# Shaping a nanobody interface with a DUF1819 protein

Target, a DUF1819 domain-containing protein from Gammaproteobacteria: MNPAKQYLGDIIGGGIMLRESRLIAELLLSEPDVETWSQKIKNENMLQKTSVHSAKRFASTIKKRLEPMGKEFLADFIEADDIYATQLLLIAIMLNSPVVADFMKTELADAHRLCREKLDSHCWMEFYEQRSRVIPELTEYSESSIKKMGNNVIKVLADTQYLESGRSKILQTVFVQPETLAWVKKLEKPELIEALQIGR

Starting nanobody: EVQLVESGGGLVQPGRSLTLSCAASGFTFNVSIMGWYRQAPGKQRELVAAINNSNADYIDSVRGRFTISRDNAKNSIYLQMNSLRPEDTALYYCARIEFDYSTPTFYPYWGQGTQVTVSS

Modelled complex:
């Protein structure tokens, strides 16, 4: 098994993607066969993307994040308002892509502890280089892929309000819904609670 | 309590097939990476195959002969071993593979193992 592949998961595939994730969650709950899935994503363009390649990439990324979470999780997600829904997506992303919680528990936590206004512009690339010393397979990715993954991590943090925006990178403290924390405990992943509550 | 219970090992002749099973309990199986490790006499334990919910991966020496699969409804993984060779003789361990944020690395939690012996 390639440990870099499991550490990064599908973060290169995009950020939170809330609108698309709601659509895919509904499709997943219908238990589609392969032909139905292909028809919805490719032929009907249900995600409303400009190309089949883009539609397939978004759909694949979101499926890998959401499908393992199970029907009860998907049902809660579909009924959730935007704030709760984005927090549930963050749980799914952190389970799919350990790099996200790792970045939060180190770089985001350090910025808060040092009372910094914002994340440094080089923070992701320096983090990635440091982790490459422990997970050498991380060096197998191209510079453009590494930058894209970093942009998606920053976008996730902005969309979940840990950062004001991807451009400003101004640090914010997030109120994590009790229902979100309850899901982390139900999934038996208490190690993610520290990441979710960074800055408190 | 996390439990990983392997079964299906035995003595088989070269070229034959065997299916290993592992029943897991005590953790949220659906969001876990699972795998099979093996330890031949006098050798270090090595990863043979791993599976998440999307992809399986294998070491080169078993690629095309072994197939890992999972059944989330039964909290189980399987290893279908075809075209068995004497060098596949080992104690085979089911494993839960987790990312430890403190190290930060992946590491396995092993079961007790099931013996596979390939001999004429």
């Amino acid at each position: 098994m390639n440990p870099a592949k499991q550490y990064l998961g599908d973060i290169i595939g995009g950020g939170i993607m809330l609108r698309e994730s709601r659509l895919i969650a509904e499709l997943l709950l219908s238990e589609p066969d392969v032909e139905t899935w292909s028809q919805k994503i490719k032929n009907e363009n249900m995600l409303q993307k400009t190309s089949v390649h883009s539609a397939k990439r978004f759909a694949s990324t979101i499926k890998k994040r959401l499908e393992p979470m199970g029907k009860e999780f998907l049902a809660d997600f579909i009924e959730a308002d935007d704030i709760y829904a984005t927090q549930l997506l963050l749980i799914a992303i952190m389970l799919n892509s350990p790099v996200v919680a790792d970045f939060m528990k180190t770089e985001l936590a350090d910025a808060h502890r040092l009372c910094r206004e914002k994340l440094d512009s080089h923070c992701w690339m320096e983090f990635y280089e440091q982790r490459s010393r422990v997970i050498p397979e991380l060096t197998e990715y191209s510079e453009s892929s590494i930058k894209k993954m970093g942009n998606n991590v920053i976008k996730v943090l902005a969309d979940t309000q840990y950062l004001e925006s991807g451009r400003s990178k101004i640090l914010q403290t997030v109120f994590v819904q009790p229902e979100t924390l309850a899901w982390v405990k139900k999934l038996e992943k208490p190690e993610l609670i520290e990441a979710l509550q960074i800055g408190r | 309590e996390v439990q990983l219970v392997e079964s299906g090992g035995g003595l088989v002749q070269p070229g034959r097939s065997l299916t290993l099973s592992c029943a897991a309990s005590g953790f949220t199986f659906n969001v876990s990476i699972m795998g099979w490790y093996r330890q031949a006499p006098g050798k270090q334990r090595e990863l043979v195959a791993a599976i998440n919910n999307s992809n399986a991966d294998y070491i080169d020496s078993v690629r095309g002969r072994f197939t890992i699969s999972r059944d989330n409804a039964k909290n189980s993984i399987y290893l279908q071993m075809n075209s068995l060779r004497p060098e596949d003789t080992a104690l085979y361990y089911c494993a839960r593979i987790e990312f430890d944020y403190s190290t930060p690395t992946f590491y396995p939690y092993w079961g007790q193992g099931t013996q596979v012996t390939v001999s004429s």

The binder's CDR1 loop lies against target Leu95, Leu187 and Glu188. CDR2 meets the target's N-terminus, Lys64 and Pro68, while CDR3 covers a largely helical surface including Tyr7, Pro98 and Val134. Numbering is sequential along each chain, not by an antibody scheme.

All structures and outcomes here are computed predictions, untested by experiment. Each mutant is built on, and compared with, the best so far, called the working design.

## CDR1 and CDR2

Problem: Binder Thr28 touches target Leu187 and hydrogen-bonds to its backbone and to Glu188, while binder Ile33 rests on target Gln6. What does T28V + I33L do?

Solution: The pair is expected to help and enters the working design. Val28 loses the hydrogen bonds but lies against target Leu187 and Glu188, and Leu33 still meets Gln6. Nonpolar packing may suit these spots, though neither substitution can be credited alone.

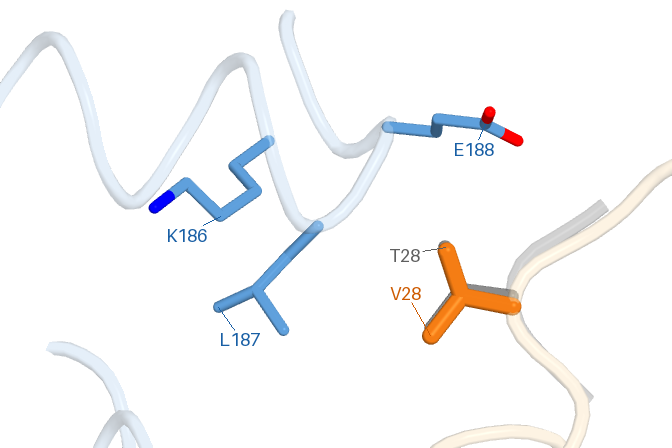
T28V beside target Lys186, Leu187 and Glu188, with the old side chain gray, the new one orange and target residues blue. Dashes in these pictures mark polar contacts in a single prediction; some don't hold up in repeat predictions, and the text doesn't count them.

Problem: Binder Tyr58 only grazes target Met1. How does Y58A fare?

Solution: It is predicted to be neutral and is not kept. Ala58 also grazes Met1, suggesting that the ring contributes little. Among other shifts, binder Asp57 trades target Met1 for a salt bridge with Lys5.

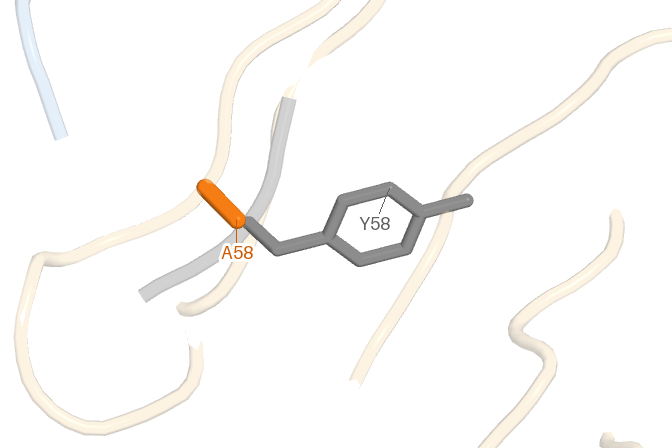
Y58A, with no target residue near enough to draw.

Problem: Binder Asp57 sits against target Met1. What follows from the hydrophobic substitution D57L?

Solution: No real change is expected, so Asp57 stays. Leucine touches target Met1 and Pro3, and binder Ser54 hydrogen-bonds to target Asp10, but binder Asn52 loses its bond to target Gln6. Gains and losses may cancel.

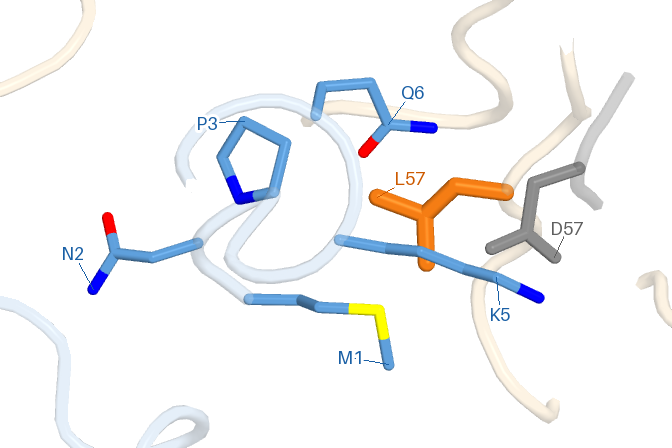
D57L near target Met1, Asn2, Pro3, Lys5 and Gln6.

Problem: Binder Asn30 scarcely reaches target Pro68. What is the effect of N30S?

Solution: The mutant is predicted to be neutral and is set aside. Ser30 contacts target Pro68 and hydrogen-bonds to its backbone, perhaps merely replacing a bond to water.

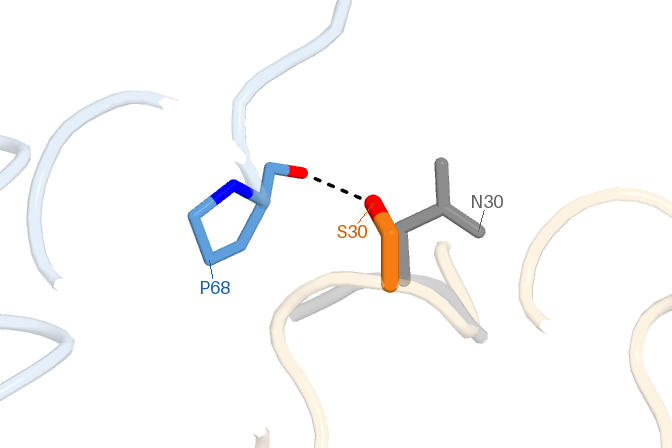
N30S beside target Pro68.

## CDR3 and the helical surface

Problem: Binder Glu98 forms a salt bridge with target Lys189, close to the like-charged Glu191. Binder Tyr101 lies across target Pro98, Ala101, Asp102, Lys105, Glu191 and Leu192. How does E98D + Y101F compare?

Solution: It is expected to make little difference and is not adopted. Asp98 has no steady contact, shedding attraction and repulsion together. Phe101 retains all of tyrosine's partners except Pro98, so the hydroxyl seems dispensable.

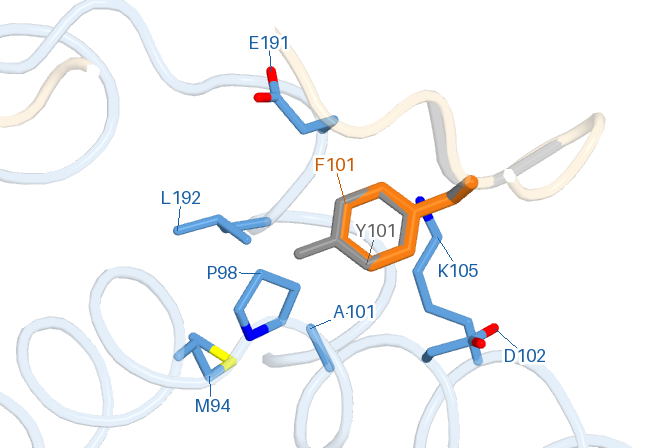
Y101F among target Pro98, Ala101, Asp102, Lys105, Glu191 and Leu192.

Problem: Binder Tyr101 covers that same patch, and binder Pro104 rests on target Arg131 and Val134. What about Y101L + P104Q?

Solution: This pair is predicted to be strongly deleterious and is dropped. Leu101 reaches only target Tyr7 and Pro98, Gln104 meets target Val134 and Ile135, and the salt bridge to target Lys189 disappears. Losing the broad ring, proline's rigidity, or both may unsettle CDR3.

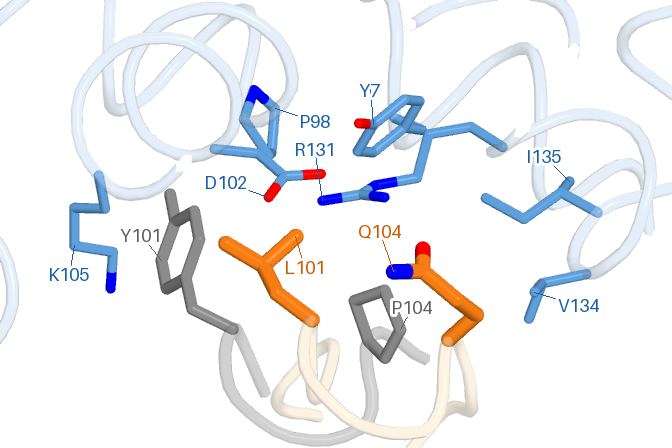
Y101L + P104Q with target Tyr7, Pro98, Asp102, Lys105, Arg131, Val134 and Ile135.

## Around target Gln6, Pro68 and Leu187

Problem: Binder Asn52 hydrogen-bonds to target Gln6. What happens with N52T?

Solution: The prediction is neutral, and the working design stands. Thr52 hardly contacts Gln6, which suggests that the bond is worth little.

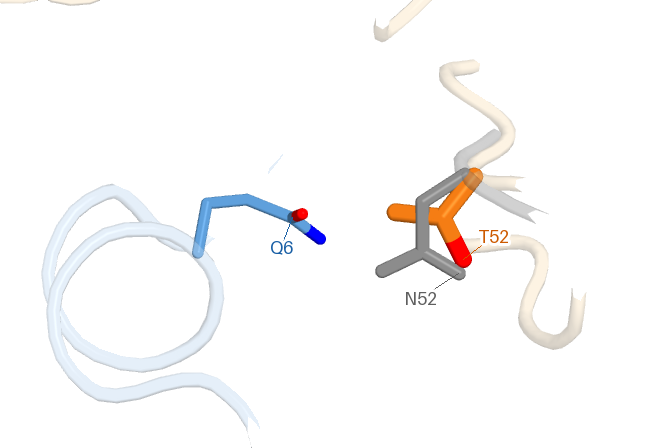
N52T beside target Gln6.

Problem: Binder Val28 touches target Leu187 and Glu188, and binder Ala50 touches target Met1. What does enlarging both through V28M + A50Y do?

Solution: It is expected neither to help nor to hurt, and is left out. Met28 keeps only Leu187, while Tyr50 meets target Met1 and Gln6 and hydrogen-bonds to the Asn2 backbone. Losses elsewhere, including binder Tyr101's contact with target Leu192, may offset this.

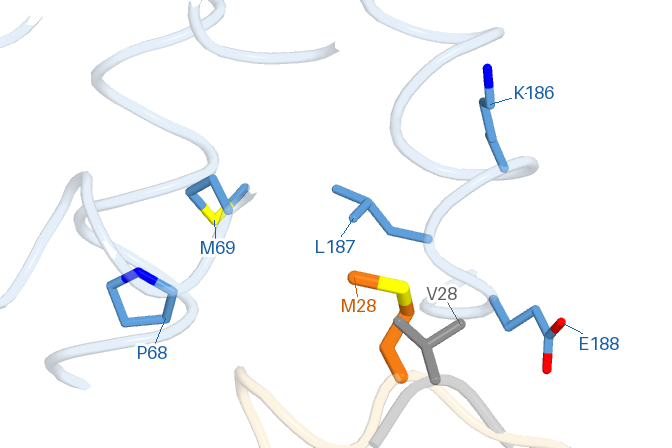
V28M near target Pro68, Met69, Lys186, Leu187 and Glu188.

Problem: Binder Asn52 still bonds to target Gln6. How does the aromatic substitution N52Y fare?

Solution: It is predicted to be beneficial and is carried forward. Tyr52 leaves Gln6 for target Pro68. Binder Val31 gains target Leu187 and binder Asn53 hydrogen-bonds to target Glu67, though binder Ser54 leaves target Lys64. Aromatic rings stack well on proline, plausibly supplying what asparagine and threonine lack.

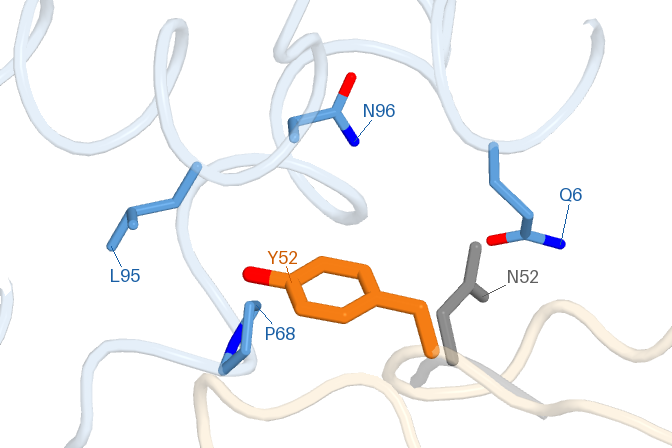
N52Y with target Gln6, Pro68, Leu95 and Asn96.

Problem: Binder Phe27 just brushes target Glu188. What comes of adding a hydroxyl with F27Y?

Solution: It is expected to hurt, so Phe27 remains. Tyr27 contacts target Trp183, Lys186 and Leu187, with hydrogen bonds to the Met69 backbone and, from its own backbone, to Glu188. However, the binder shifts: its Val28, Tyr52 and Asn53 lose target Leu187, Pro68 and Glu67, respectively, which probably outweighs the gains.

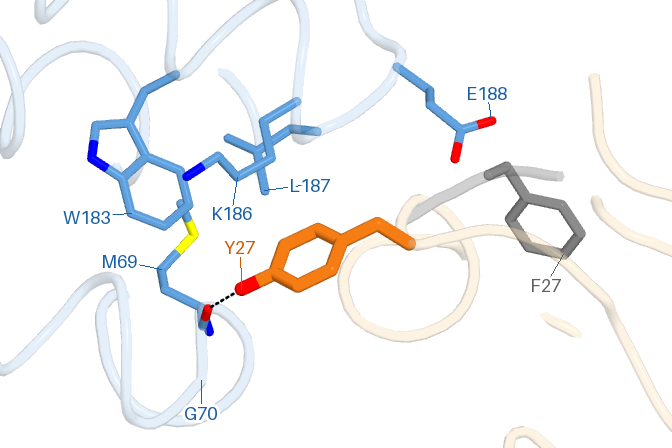
F27Y near target Met69, Trp183, Lys186, Leu187 and Glu188, with the old binder overlaid on the new pose.

Problem: What if that same Phe27, skimming target Glu188, becomes smaller through F27L?

Solution: This mutant is also predicted to be deleterious and is discarded. Leu27 touches target Lys186 and binder Ser32 hydrogen-bonds to target Lys189, but the contacts lost with F27Y vanish again. Phenylalanine may position the loops in a way neither replacement does.

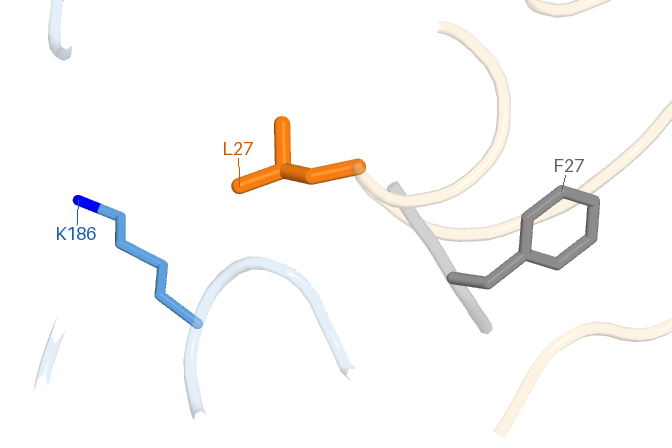
F27L beside target Lys186, with the old binder overlaid on the new pose.

Problem: Binder Val31 sits among target Met69, Leu95 and Leu187. What does V31W do in this hydrophobic patch?

Solution: It is expected to hurt badly, and valine stays. Trp31 keeps Leu95 and Leu187 but loses Met69, and CDR2's hydrogen bonds to target Glu67 and the Asn2 backbone break. The indole is probably too bulky to sit as valine does.

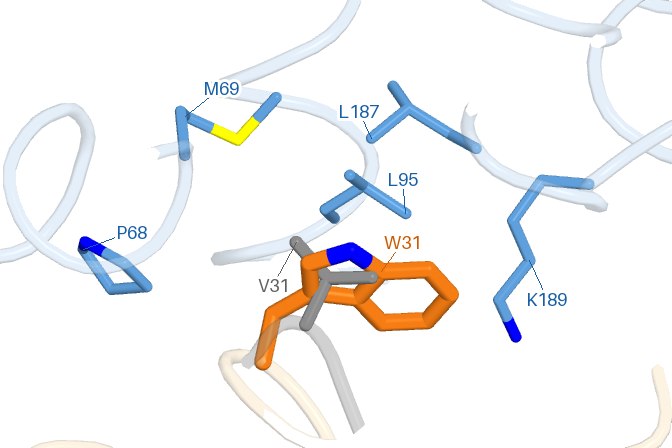
V31W among target Pro68, Met69, Leu95, Leu187 and Lys189.

## CDR2 and the helix bearing target Lys64

Problem: Binder Asn53 hydrogen-bonds to target Glu67 and leans on Pro68. What does removing its side chain with N53G do?

Solution: The substitution is predicted to be beneficial and joins the working design. Gly53 makes little contact, but binder Asn30 now hydrogen-bonds to the target backbone at Pro68 and Met69, and binder Tyr52 gains target Asn96. Glycine's size or flexibility may let its neighbors settle closer.

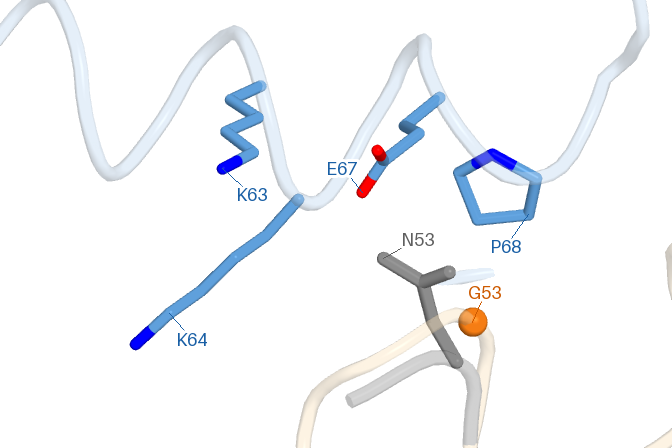
N53G near target Lys63, Lys64, Glu67 and Pro68.

Problem: Binder Asn55 lies against target Lys64. How does the acidic substitution N55E compare?

Solution: It is predicted to be neutral and is not retained. Glu55 adds a salt bridge with Lys64, but binder Ser54 loses a hydrogen bond to target Glu67, possibly an even trade.

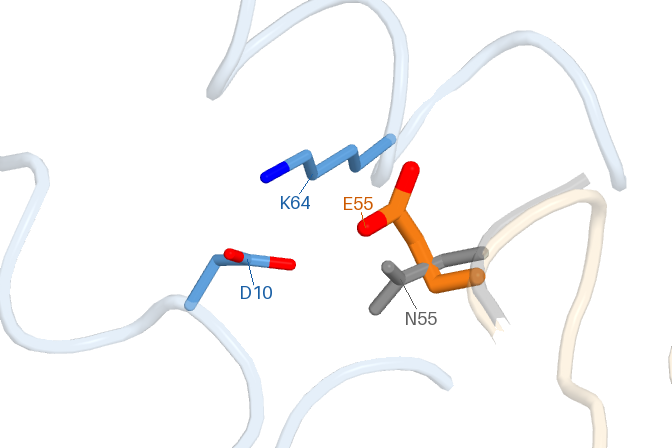
N55E with target Asp10 and Lys64.

Problem: Binder Tyr52 now covers target Pro68, Leu95 and Asn96, while binder Tyr58 grazes target Met1. What results from Y52T + Y58L?

Solution: The pair is expected to hurt and is rejected. Thr52 only brushes target Gln6, Leu58 still grazes Met1, and bonds to target Glu67 and Lys5 are lost. Since Y58A is neutral in an earlier design, losing the ring at 52 is the likelier cause, though this mutant does not isolate it.

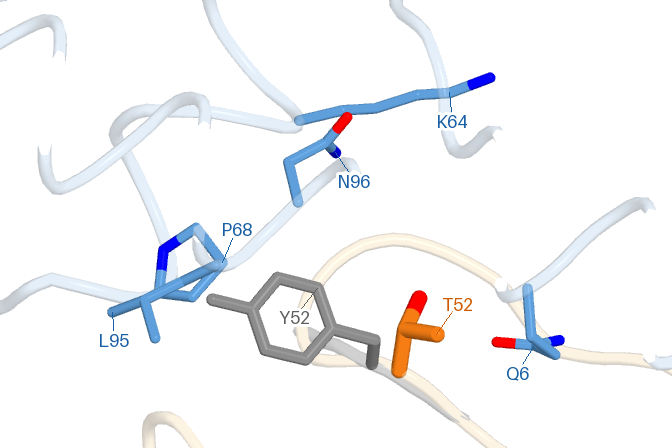
Y52T with target Gln6, Lys64, Pro68, Leu95 and Asn96.

## The whole interface

The best design carries T28V + I33L + N52Y + N53G and is predicted to be far better than the start, with a confidently modelled interface.

Final sequence: EVQLVESGGGLVQPGRSLTLSCAASGFVFNVSLMGWYRQAPGKQRELVAAIYGSNADYIDSVRGRFTISRDNAKNSIYLQMNSLRPEDTALYYCARIEFDYSTPTFYPYWGQGTQVTVSS

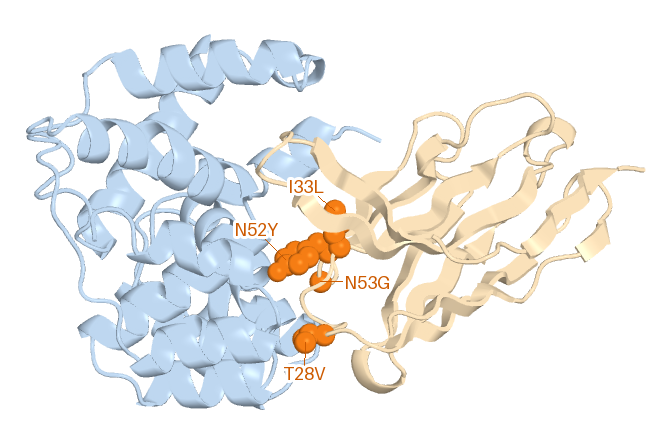
The final complex, with the target pale blue, the binder pale orange and side chains that differ from the start as orange spheres.

The predictions favor modest nonpolar side chains in the binder's CDR1: Val31 against target Met69, Leu95 and Leu187, and Val28 with Leu33, tested only together. Binder Phe27 is preferred despite its scant contact. In CDR2, they favor an aromatic ring at 52 over target Pro68, with glycine beside it. In CDR3, they support an aromatic residue at 101 together with Pro104, while binder Phe99 and Phe106, never varied, meet target Tyr7.

They argue against great bulk at binder position 31, tyrosine or leucine at 27, and giving up the ring at 101 and the proline at 104 together. An added hydrogen bond or salt bridge brings little predicted benefit when it costs contacts elsewhere.